Designing a minibinder for a bacterial Aha1-like protein

The target is an Activator of Hsp90 ATPase homologue 1/2-like C-terminal domain-containing protein from Geodermatophilaceae, or possibly one domain of it. Its binding site is a largely aromatic patch bordered by acidic residues.

Target sequence: MTADGTDPDPVTRRGTVTRTADGRQRLEFRRSWPDPVEDVWAALTEPGRMVRWIGTYDGERAVGATGTFTMTQEEEQVGEPMTIRECDPPHRLVVEWTQQETEDWSVALDLWSEGGRTWLRFVQVFPADADVTDFAMGWHWYLEKFGAEVSGDPAPGDWDAFLAGTGPVYGRG

Starting binder, 76 residues: SEAARRARRLMRKVPHMVRGQLVRAFDDYEEKRAAGASSDELRAAVERVLRLLRRVRRRLSPDSYDALEAFFESLR

The two are predicted to dock like this:
Amino acid sequence: MTADGTDPDPVTRRGTVTRTADGRQRLEFRRSWPDPVEDVWAALTEPGRMVRWIGTYDGERAVGATGTFTMTQEEEQVGEPMTIRECDPPHRLVVEWTQQETEDWSVALDLWSEGGRTWLRFVQVFPADADVTDFAMGWHWYLEKFGAEVSGDPAPGDWDAFLAGTGPVYGRG
Amino acid sequence: SEAARRARRLMRKVPHMVRGQLVRAFDDYEEKRAAGASSDELRAAVERVLRLLRRVRRRLSPDSYDALEAFFESLR
């Protein structure tokens, strides 16, 4: 499926970028599924589910804890520190990857029930001058994989197929 | 070149969401080289590639990182 398709659900699938009050860039995705919020949360957080769409977390599963996160859906599987900043099941997860030469990555995920569906809001904030497009495409790909895990949505193709279909949506060839 | 093809294969090991910037920086270097850009322009383009590579250091194995770094350093 190309990324150019319009979802008949009023929620758009692509990420949007806006400016924060302090001039940074805010990438946001919104998605929804008919599944109950607890089931979507399980897909987001349970090890046997996570591994099918993004990767593994090895370590203490508590707010403030830092464990090793490995993106197992990439060609090289390199563990990196990830800190759990907030965890309020089944509604909110904030995680942070520590970077040595760049700003830390921080991702906030919110789930709520509305209109008989579970909604997800994914947010990552970047510096004012960052080029966020590659992050947007990468997270778009991972969120397609997440939807497949959650609700059996069509899985995305491999990265090259996804880029060819979705790249134009983000102004990439 | 064979070395450039190997470098592009190694760049595929960079995670998807941070790979594109690096690939495009190297594309820019190659385009400038083919267009006969000055040594200073080419050196600056290589420096941009090296800066982007350093940003993904923790996302590559040490062997992959070292091989890419050595290749890009050789272009200075």
């Amino acid at each position: 499926m190309t990324a150019d398709g319009t979802d008949p659900d009023p929620v758009t699938r692509r990420g949007t970028v806006t400016r924060t009050a302090d001039g940074r860039q805010r990438l946001e995705f919104r998605r929804s599924w008919p599944d109950p919020v607890e089931d979507v949360w399980a897909a987001l957080t349970e090890p046997g589910r996570m591994v099918r769409w993004i990767g593994t977390y090895d370590g203490e599963r508590a707010v403030g804890a830092t464990g090793t996160f490995t993106m197992t859906q990439e060609e090289e599987q390199v563990g990196e520190p990830m800190t759990i900043r907030e965890c309020d099941p089944p509604h909110r997860l904030v995680v942070e990857w520590t970077q040595q030469e760049t700003e830390d990555w921080s991702v906030a995920l919110d789930l709520w029930s509305e209109g008989g569906r579970t909604w997800l809001r994914f947010v990552q904030v970047f510096p004012a001058d960052a080029d966020v497009t590659d992050f947007a495409m990468g997270w778009h790909w991972y969120l397609e994989k997440f939807g497949a895990e959650v609700s059996g949505d069509p899985a995305p193709g491999d990265w090259d197929a996804f880029l060819a279909g979705t790249g134009p949506v983000y102004g990439r060839g | 070149s064979e070395a450039a093809r190997r470098a592009r294969r190694l760049m595929r090991k960079v995670p998807h969401m941070v790979r594109g910037q690096l690939v495009r920086a190297f594309d820019d270097y190659e385009e400038k080289r083919a267009a006969g850009a000055s040594s200073d322009e080419l050196r600056a383009a290589v420096e941009r590639v090296l800066r982007l590579l350093r940003r993904v250091r923790r996302r590559l194995s040490p062997d992959s990182y070292d091989a890419l770094e050595a290749f890009f350093e050789s272009l200075r």

The target's patch includes M71, W105, F135, W139 and Y142, with M137, W141 and W159 nearby. Its acidic residues include E74, E76, E80, D131 and D134. Below, residues numbered up to 64 are the binder's, and higher numbers are the target's.

All structures and changes in binding described here are computed, not measured. Each candidate is made from the running best, initially the starting binder, and its changes carry forward only if it takes that place.

Problem: What happens with R19->Y, R24->E, R58->K and L60->P together?

Solution: Predicted affinity is much lower, and the binder cannot be placed reliably. R24 originally forms salt bridges with target D131 and D134, which would plausibly repel a glutamate, but any of the four changes may contribute.

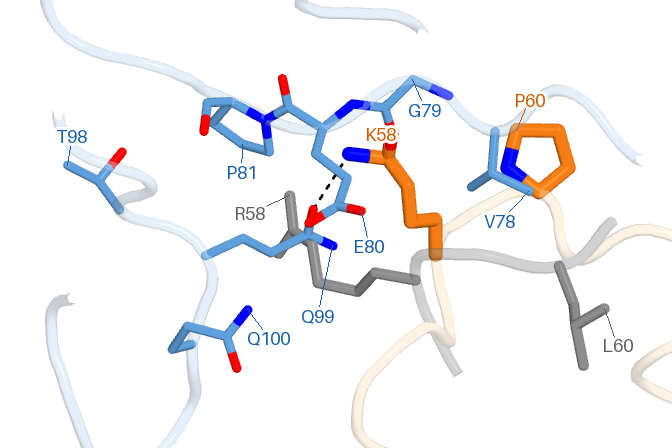
R58->K and L60->P near target V78, E80 and Q100, with old side chains gray, new ones orange and target residues blue. In every panel, a dashed line is a polar contact in that particular model; only those that persist from model to model count as bonds in the text.

Problem: How does the loop change V18->Q fare?

Solution: It is predicted to be tolerated, with no clear gain, so valine stays. Valine rests against target W105 and F135, while glutamine keeps only F135, suggesting that this W105 contact is dispensable.

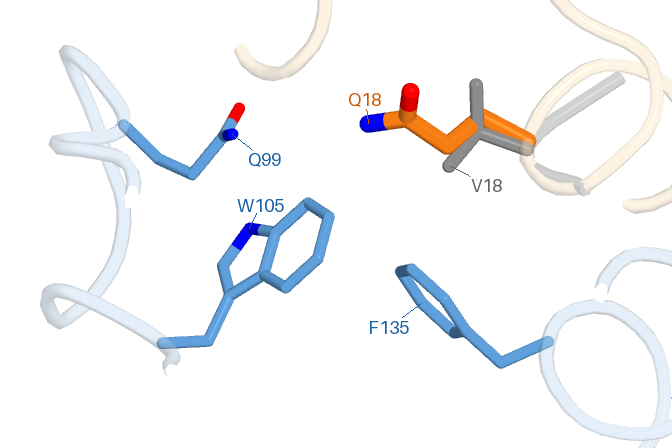
V18->Q beside target Q99, W105 and F135.

Problem: What do R19->V, G20->Y, R24->H and S61->K do?

Solution: They are expected to reduce affinity. In helix 2, Y20 gains contact with target D134 and M137, but H24 gives up the arginine's salt bridges. The lost charge pairing may outweigh the added packing.

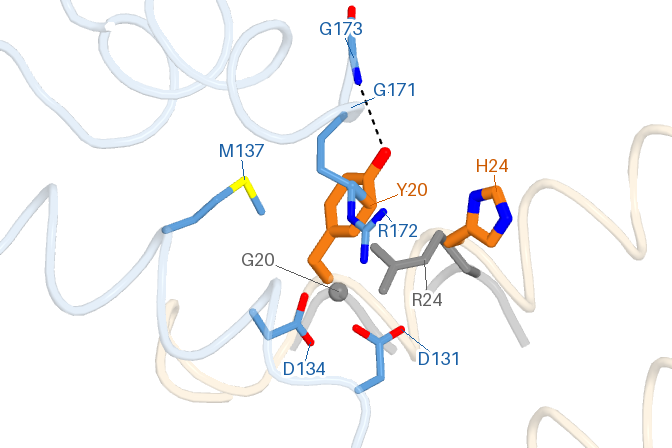
G20->Y and R24->H near target D131, D134, M137 and R172.

Problem: How does a candidate with K13->E, P15->A, M17->I and V18->A compare?

Solution: It is a far poorer predicted binder, with no dependable bound structure. K13 originally lies against target E75 and E76, an unwelcoming place for another acid. The other changes reshape the loop that meets the aromatic patch, so the cause remains uncertain.

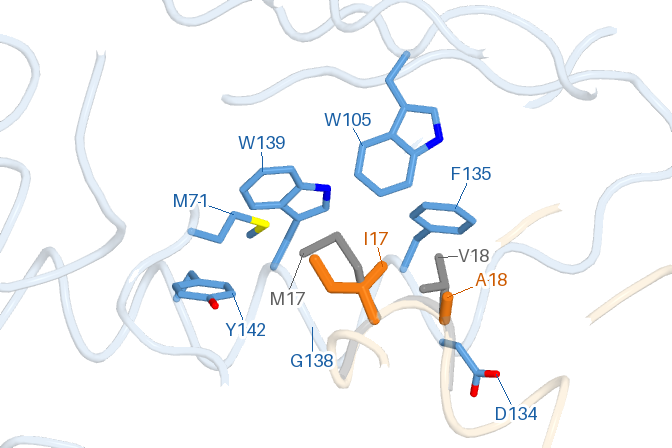
M17->I and V18->A, overlaid on the earlier design's pose, near target W105, F135 and Y142.

Problem: What follows from P15->N, M17->N, R59->Y and L60->M?

Solution: Predicted affinity is lower. M17 spans target W105, F135, G138, W139 and Y142, whereas asparagine keeps only F135, adding a backbone hydrogen bond to it. Y59 also forfeits a salt bridge to target E80. Either loss could matter.

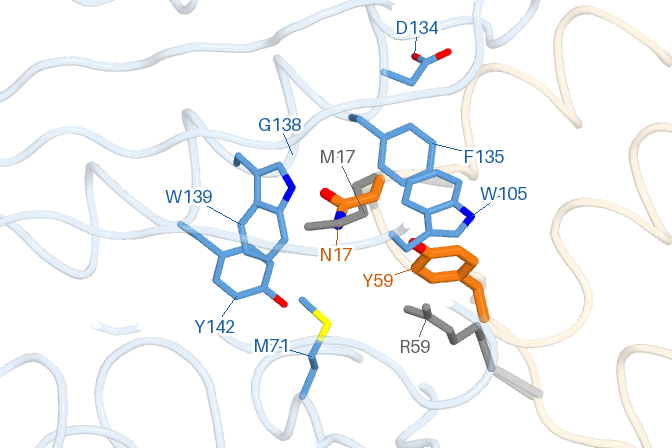
M17->N and R59->Y, with target W105, F135, W139 and Y142.

Problem: What is the effect of pairing H16->K with M17->I?

Solution: The pair is expected to enhance affinity, and this candidate becomes the running best. K16 retains histidine's contacts with target E74, W141 and W159 and adds a salt bridge to E74, as does binder R19. I17 stays in the patch, exchanging F135 for M71. Better charge pairing is a plausible reason, though neither change is tested alone.

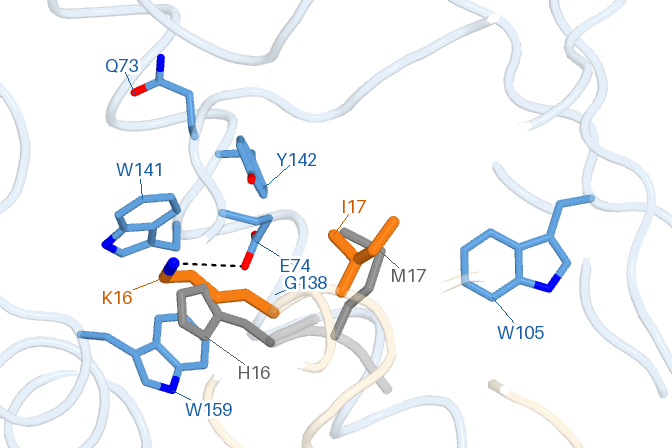
H16->K and M17->I among target E74, W105, W141, Y142 and W159.

Problem: Where do I17->N and R51->Q lead?

Solution: The candidate is expected to be a weaker binder. N17 hydrogen-bonds to target Q99 and F135 but abandons M71, W105, G138, W139 and Y142. Position 51 makes no lasting contact either way, so lost hydrophobic packing is the likelier cause.

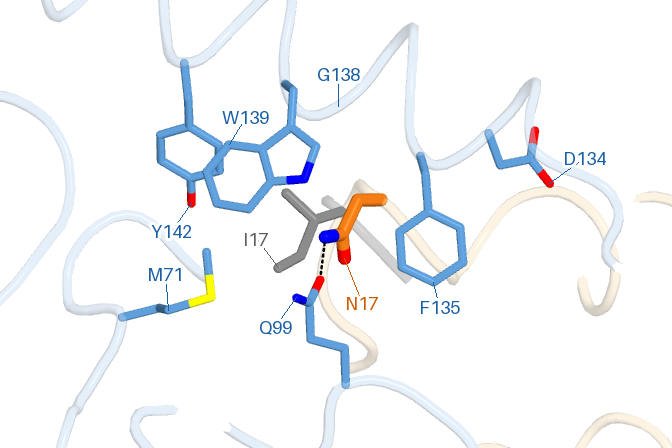
I17->N near target M71, Q99, F135 and Y142.

Problem: What does G20->V do in helix 2?

Solution: It is predicted to be advantageous and joins the running best. Glycine only grazes target D134, while valine sits against D134, M137 and W159. Covering this surface apparently outweighs the hydrogen bonds that binder Q21 loses to D131 and D134.

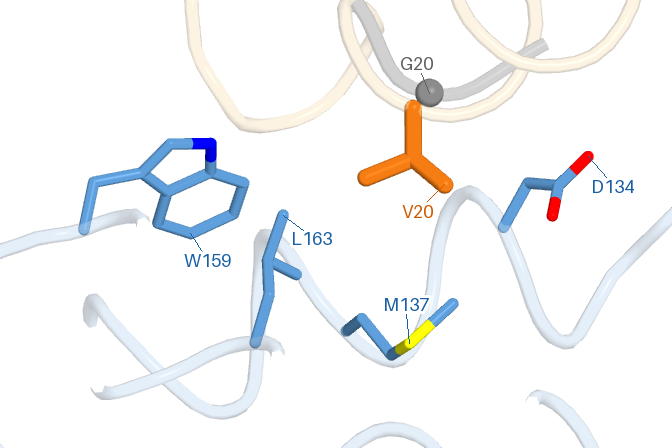
G20->V beside target D134, M137, W159 and L163.

Problem: How do I17->M, Q21->T, R24->M and R59->Y fare together?

Solution: Predicted affinity is far lower. M17 still occupies the patch and T21 hydrogen-bonds to target D134 and R172, but the arginines' salt bridges to D131, D134 and E80 vanish. Neutral replacements probably suit these acids poorly.

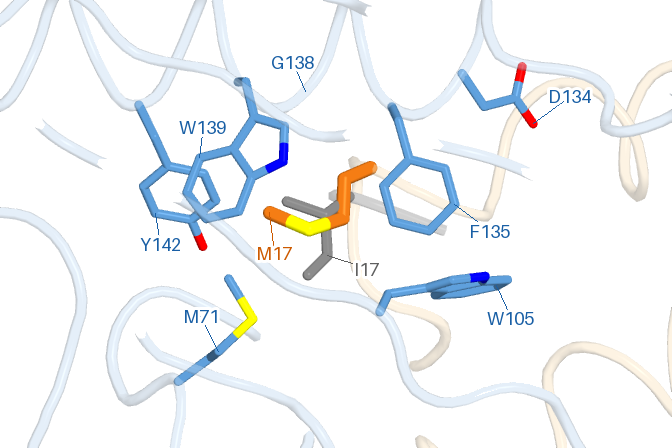
I17->M among target M71, F135, W139 and Y142.

Problem: What comes of R12->K, V20->M, R24->Q and S64->H?

Solution: The set is predicted to be very damaging. Positions 12, 20 and 64 largely keep their contacts, while Q24 merely brushes target D131 and D134. Losing R24's salt bridges is the leading explanation.

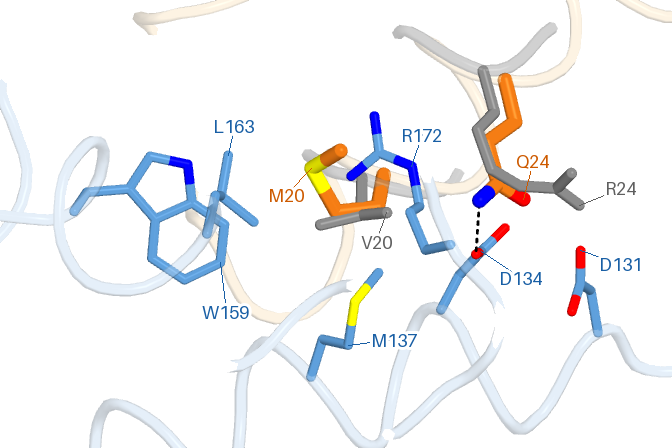
V20->M and R24->Q near target D131, D134, M137 and W159.

Problem: What if the changes are R12->N, I17->F, V20->H and R24->Y?

Solution: This is expected to be a much weaker binder. F17 remains in the patch but loses target W105, H20 leaves W159 and bonds to R172, and Y24 finds no stable partner. The missing salt bridges at position 24 may again contribute.

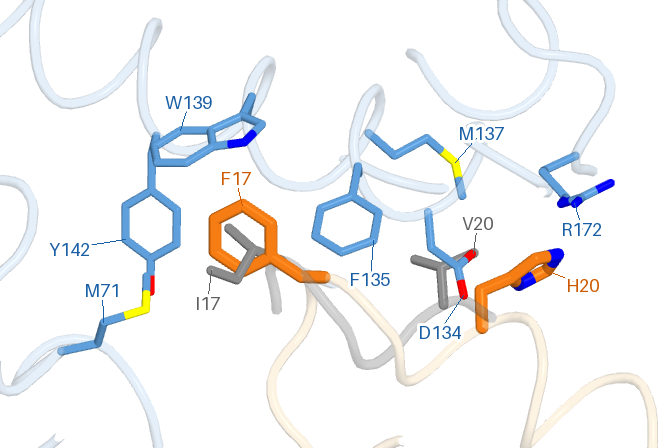
I17->F and V20->H with target F135, M137, Y142 and R172.

Problem: How does binding respond to K16->H, I17->M, Q21->A and S64->D?

Solution: Predicted affinity is much lower. H16 lacks lysine's salt bridge to target E74. In helix 4, D64 replaces a hydrogen bond to target E76 with a nearby negative charge, which probably repels it.

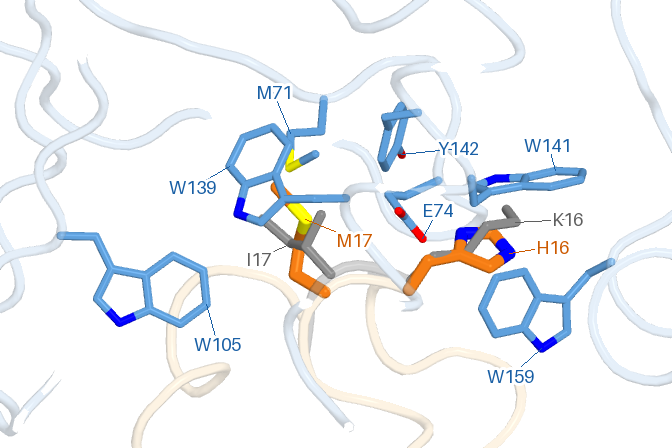
K16->H and I17->M among target M71, E74, W141 and Y142.

Problem: Does D27->E make a difference?

Solution: Predicted affinity is essentially unchanged, and the running best keeps aspartate. Neither side chain at this helix 2 position engages the target consistently.

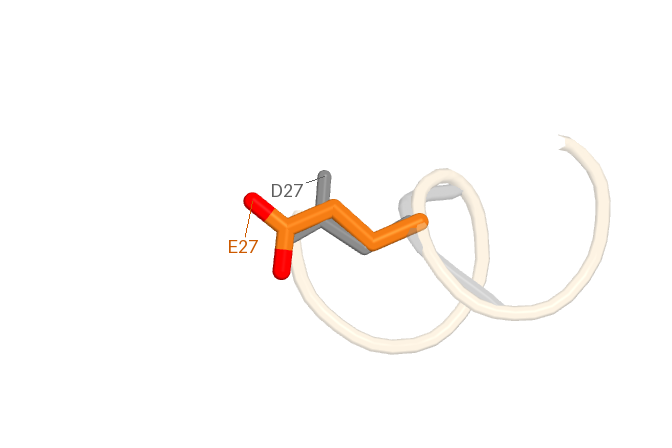
D27->E, with no target residue close enough to draw.

Problem: What about K16->H and Q21->A on their own?

Solution: They give a poorer predicted binder. Position 16 loses its salt bridge to target E74, and A21 touches F135 but no longer D134. The loss is smaller than when I17->M and S64->D come too, suggesting that one or both of those add harm.

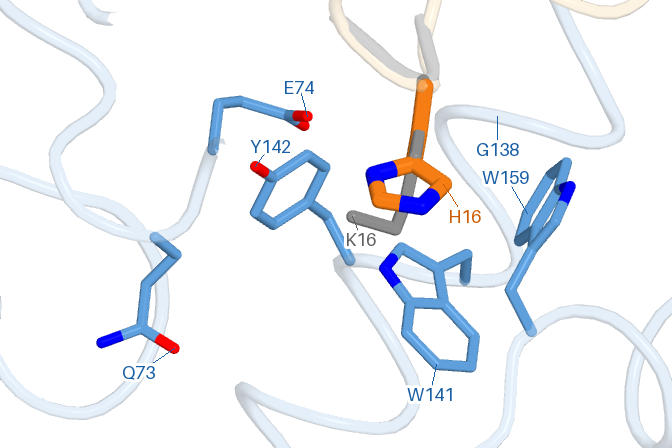
K16->H beside target E74, W141 and W159.

Problem: What results from P15->Y, K16->H, Q21->T and S61->H?

Solution: Together they are expected to reduce affinity. Y15 adds hydrogen bonds to the target backbone at M71 and V78, but H16 drops the E74 salt bridge and H61 loses serine's hydrogen bonds to E76. A looser hold on this acidic loop may be responsible.

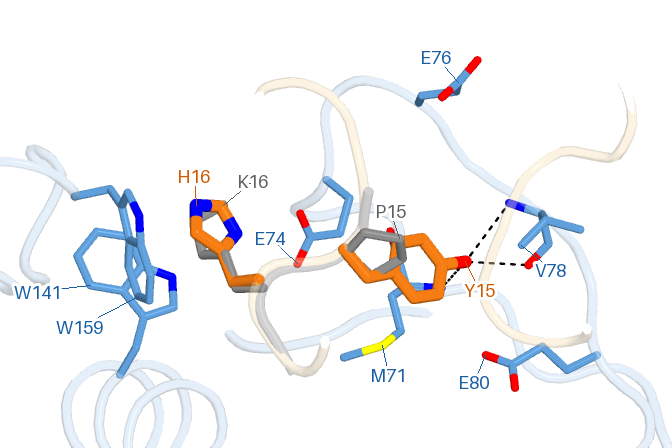
P15->Y and K16->H near target M71, E74, E76 and V78.

Problem: How does R19->H fare alone?

Solution: It is predicted to be damaging. Histidine trades a salt bridge with target E74 for a hydrogen bond to W159, and binder R24 loses its bridge to D131. A long, positive side chain appears more useful here.

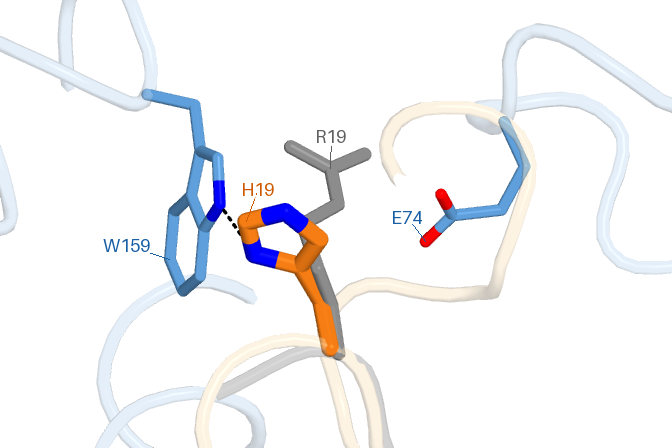
R19->H with target E74 and W159.

Problem: What happens with I17->K, R24->G, R55->N and L60->I?

Solution: The candidate is a far poorer predicted binder, and no trustworthy complex emerges. Lysine would bring a charge into the hydrophobic patch, while glycine removes R24's salt bridges and may loosen helix 2. Both explanations rest on the earlier structure.

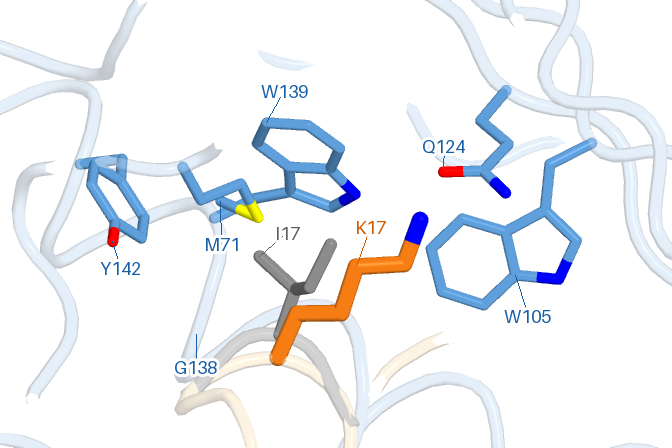
I17->K, overlaid on the earlier design's pose, near target M71, W105, W139 and Y142.

Problem: What do Q21->A, F26->Y, R55->Q and S64->T do together?

Solution: Predicted affinity is higher, making this the running best. A21 still meets target D134 and F135, T64 preserves the hydrogen bond to E76, and Y26 has no regular target contact. In helix 3, Q55 adds contact with target E101, R54 forms a salt bridge to it, and R58 reaches T98. These additions may explain the gain, but no single change can take the credit.

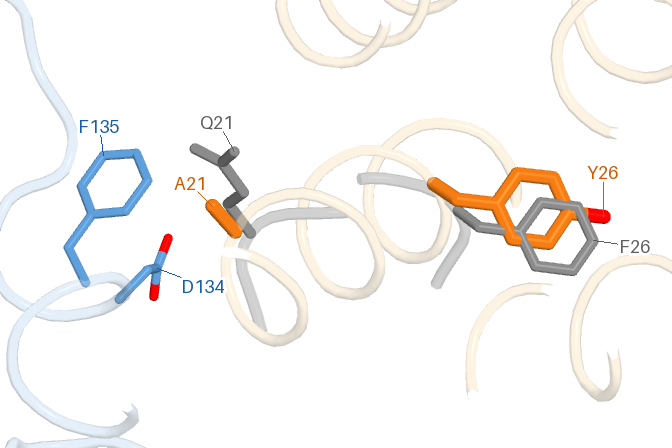
Q21->A and F26->Y, with target D134 and F135.

That candidate is the best overall and a far better predicted binder than the start. It carries H16->K, M17->I, G20->V, Q21->A, F26->Y, R55->Q and S64->T, and its interface is modelled with confidence.

Final binder: SEAARRARRLMRKVPKIVRVALVRAYDDYEEKRAAGASSDELRAAVERVLRLLRQVRRRLSPDTYDALEAFFESLR

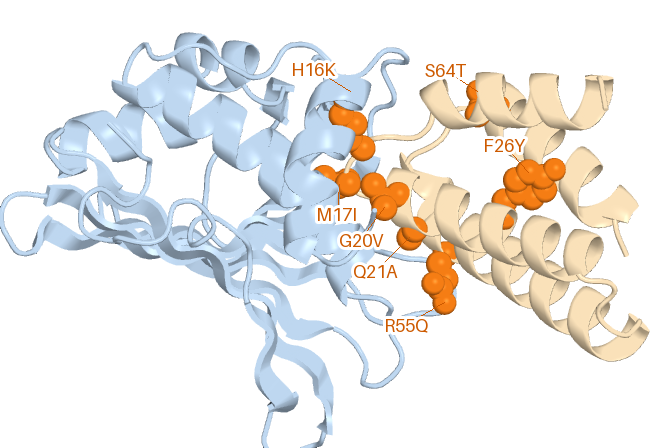
The final complex, with the target pale blue, the binder pale orange and side chains that differ from the start as orange spheres.

The predictions favor a hydrophobic center flanked by positive charge. On the binder, that means isoleucine at 17 against target M71, W105, W139 and Y142, and valine at 20 against M137 and W159. Around them, binder K16 and R19 pair with target E74, R24 with D131 and D134, R54 with E101, and R59 with E80. Small hydroxyl side chains at 61 and 64 suit target E76. Single changes support V20 and R19, while the other preferences are inferred from combined changes and contacts.

The predictions argue against asparagine or lysine at 17, histidine at 16 or 19, and acidic side chains facing the target's acids. They also favor keeping R24: every candidate that replaces it has lower predicted affinity, although each carries other changes too.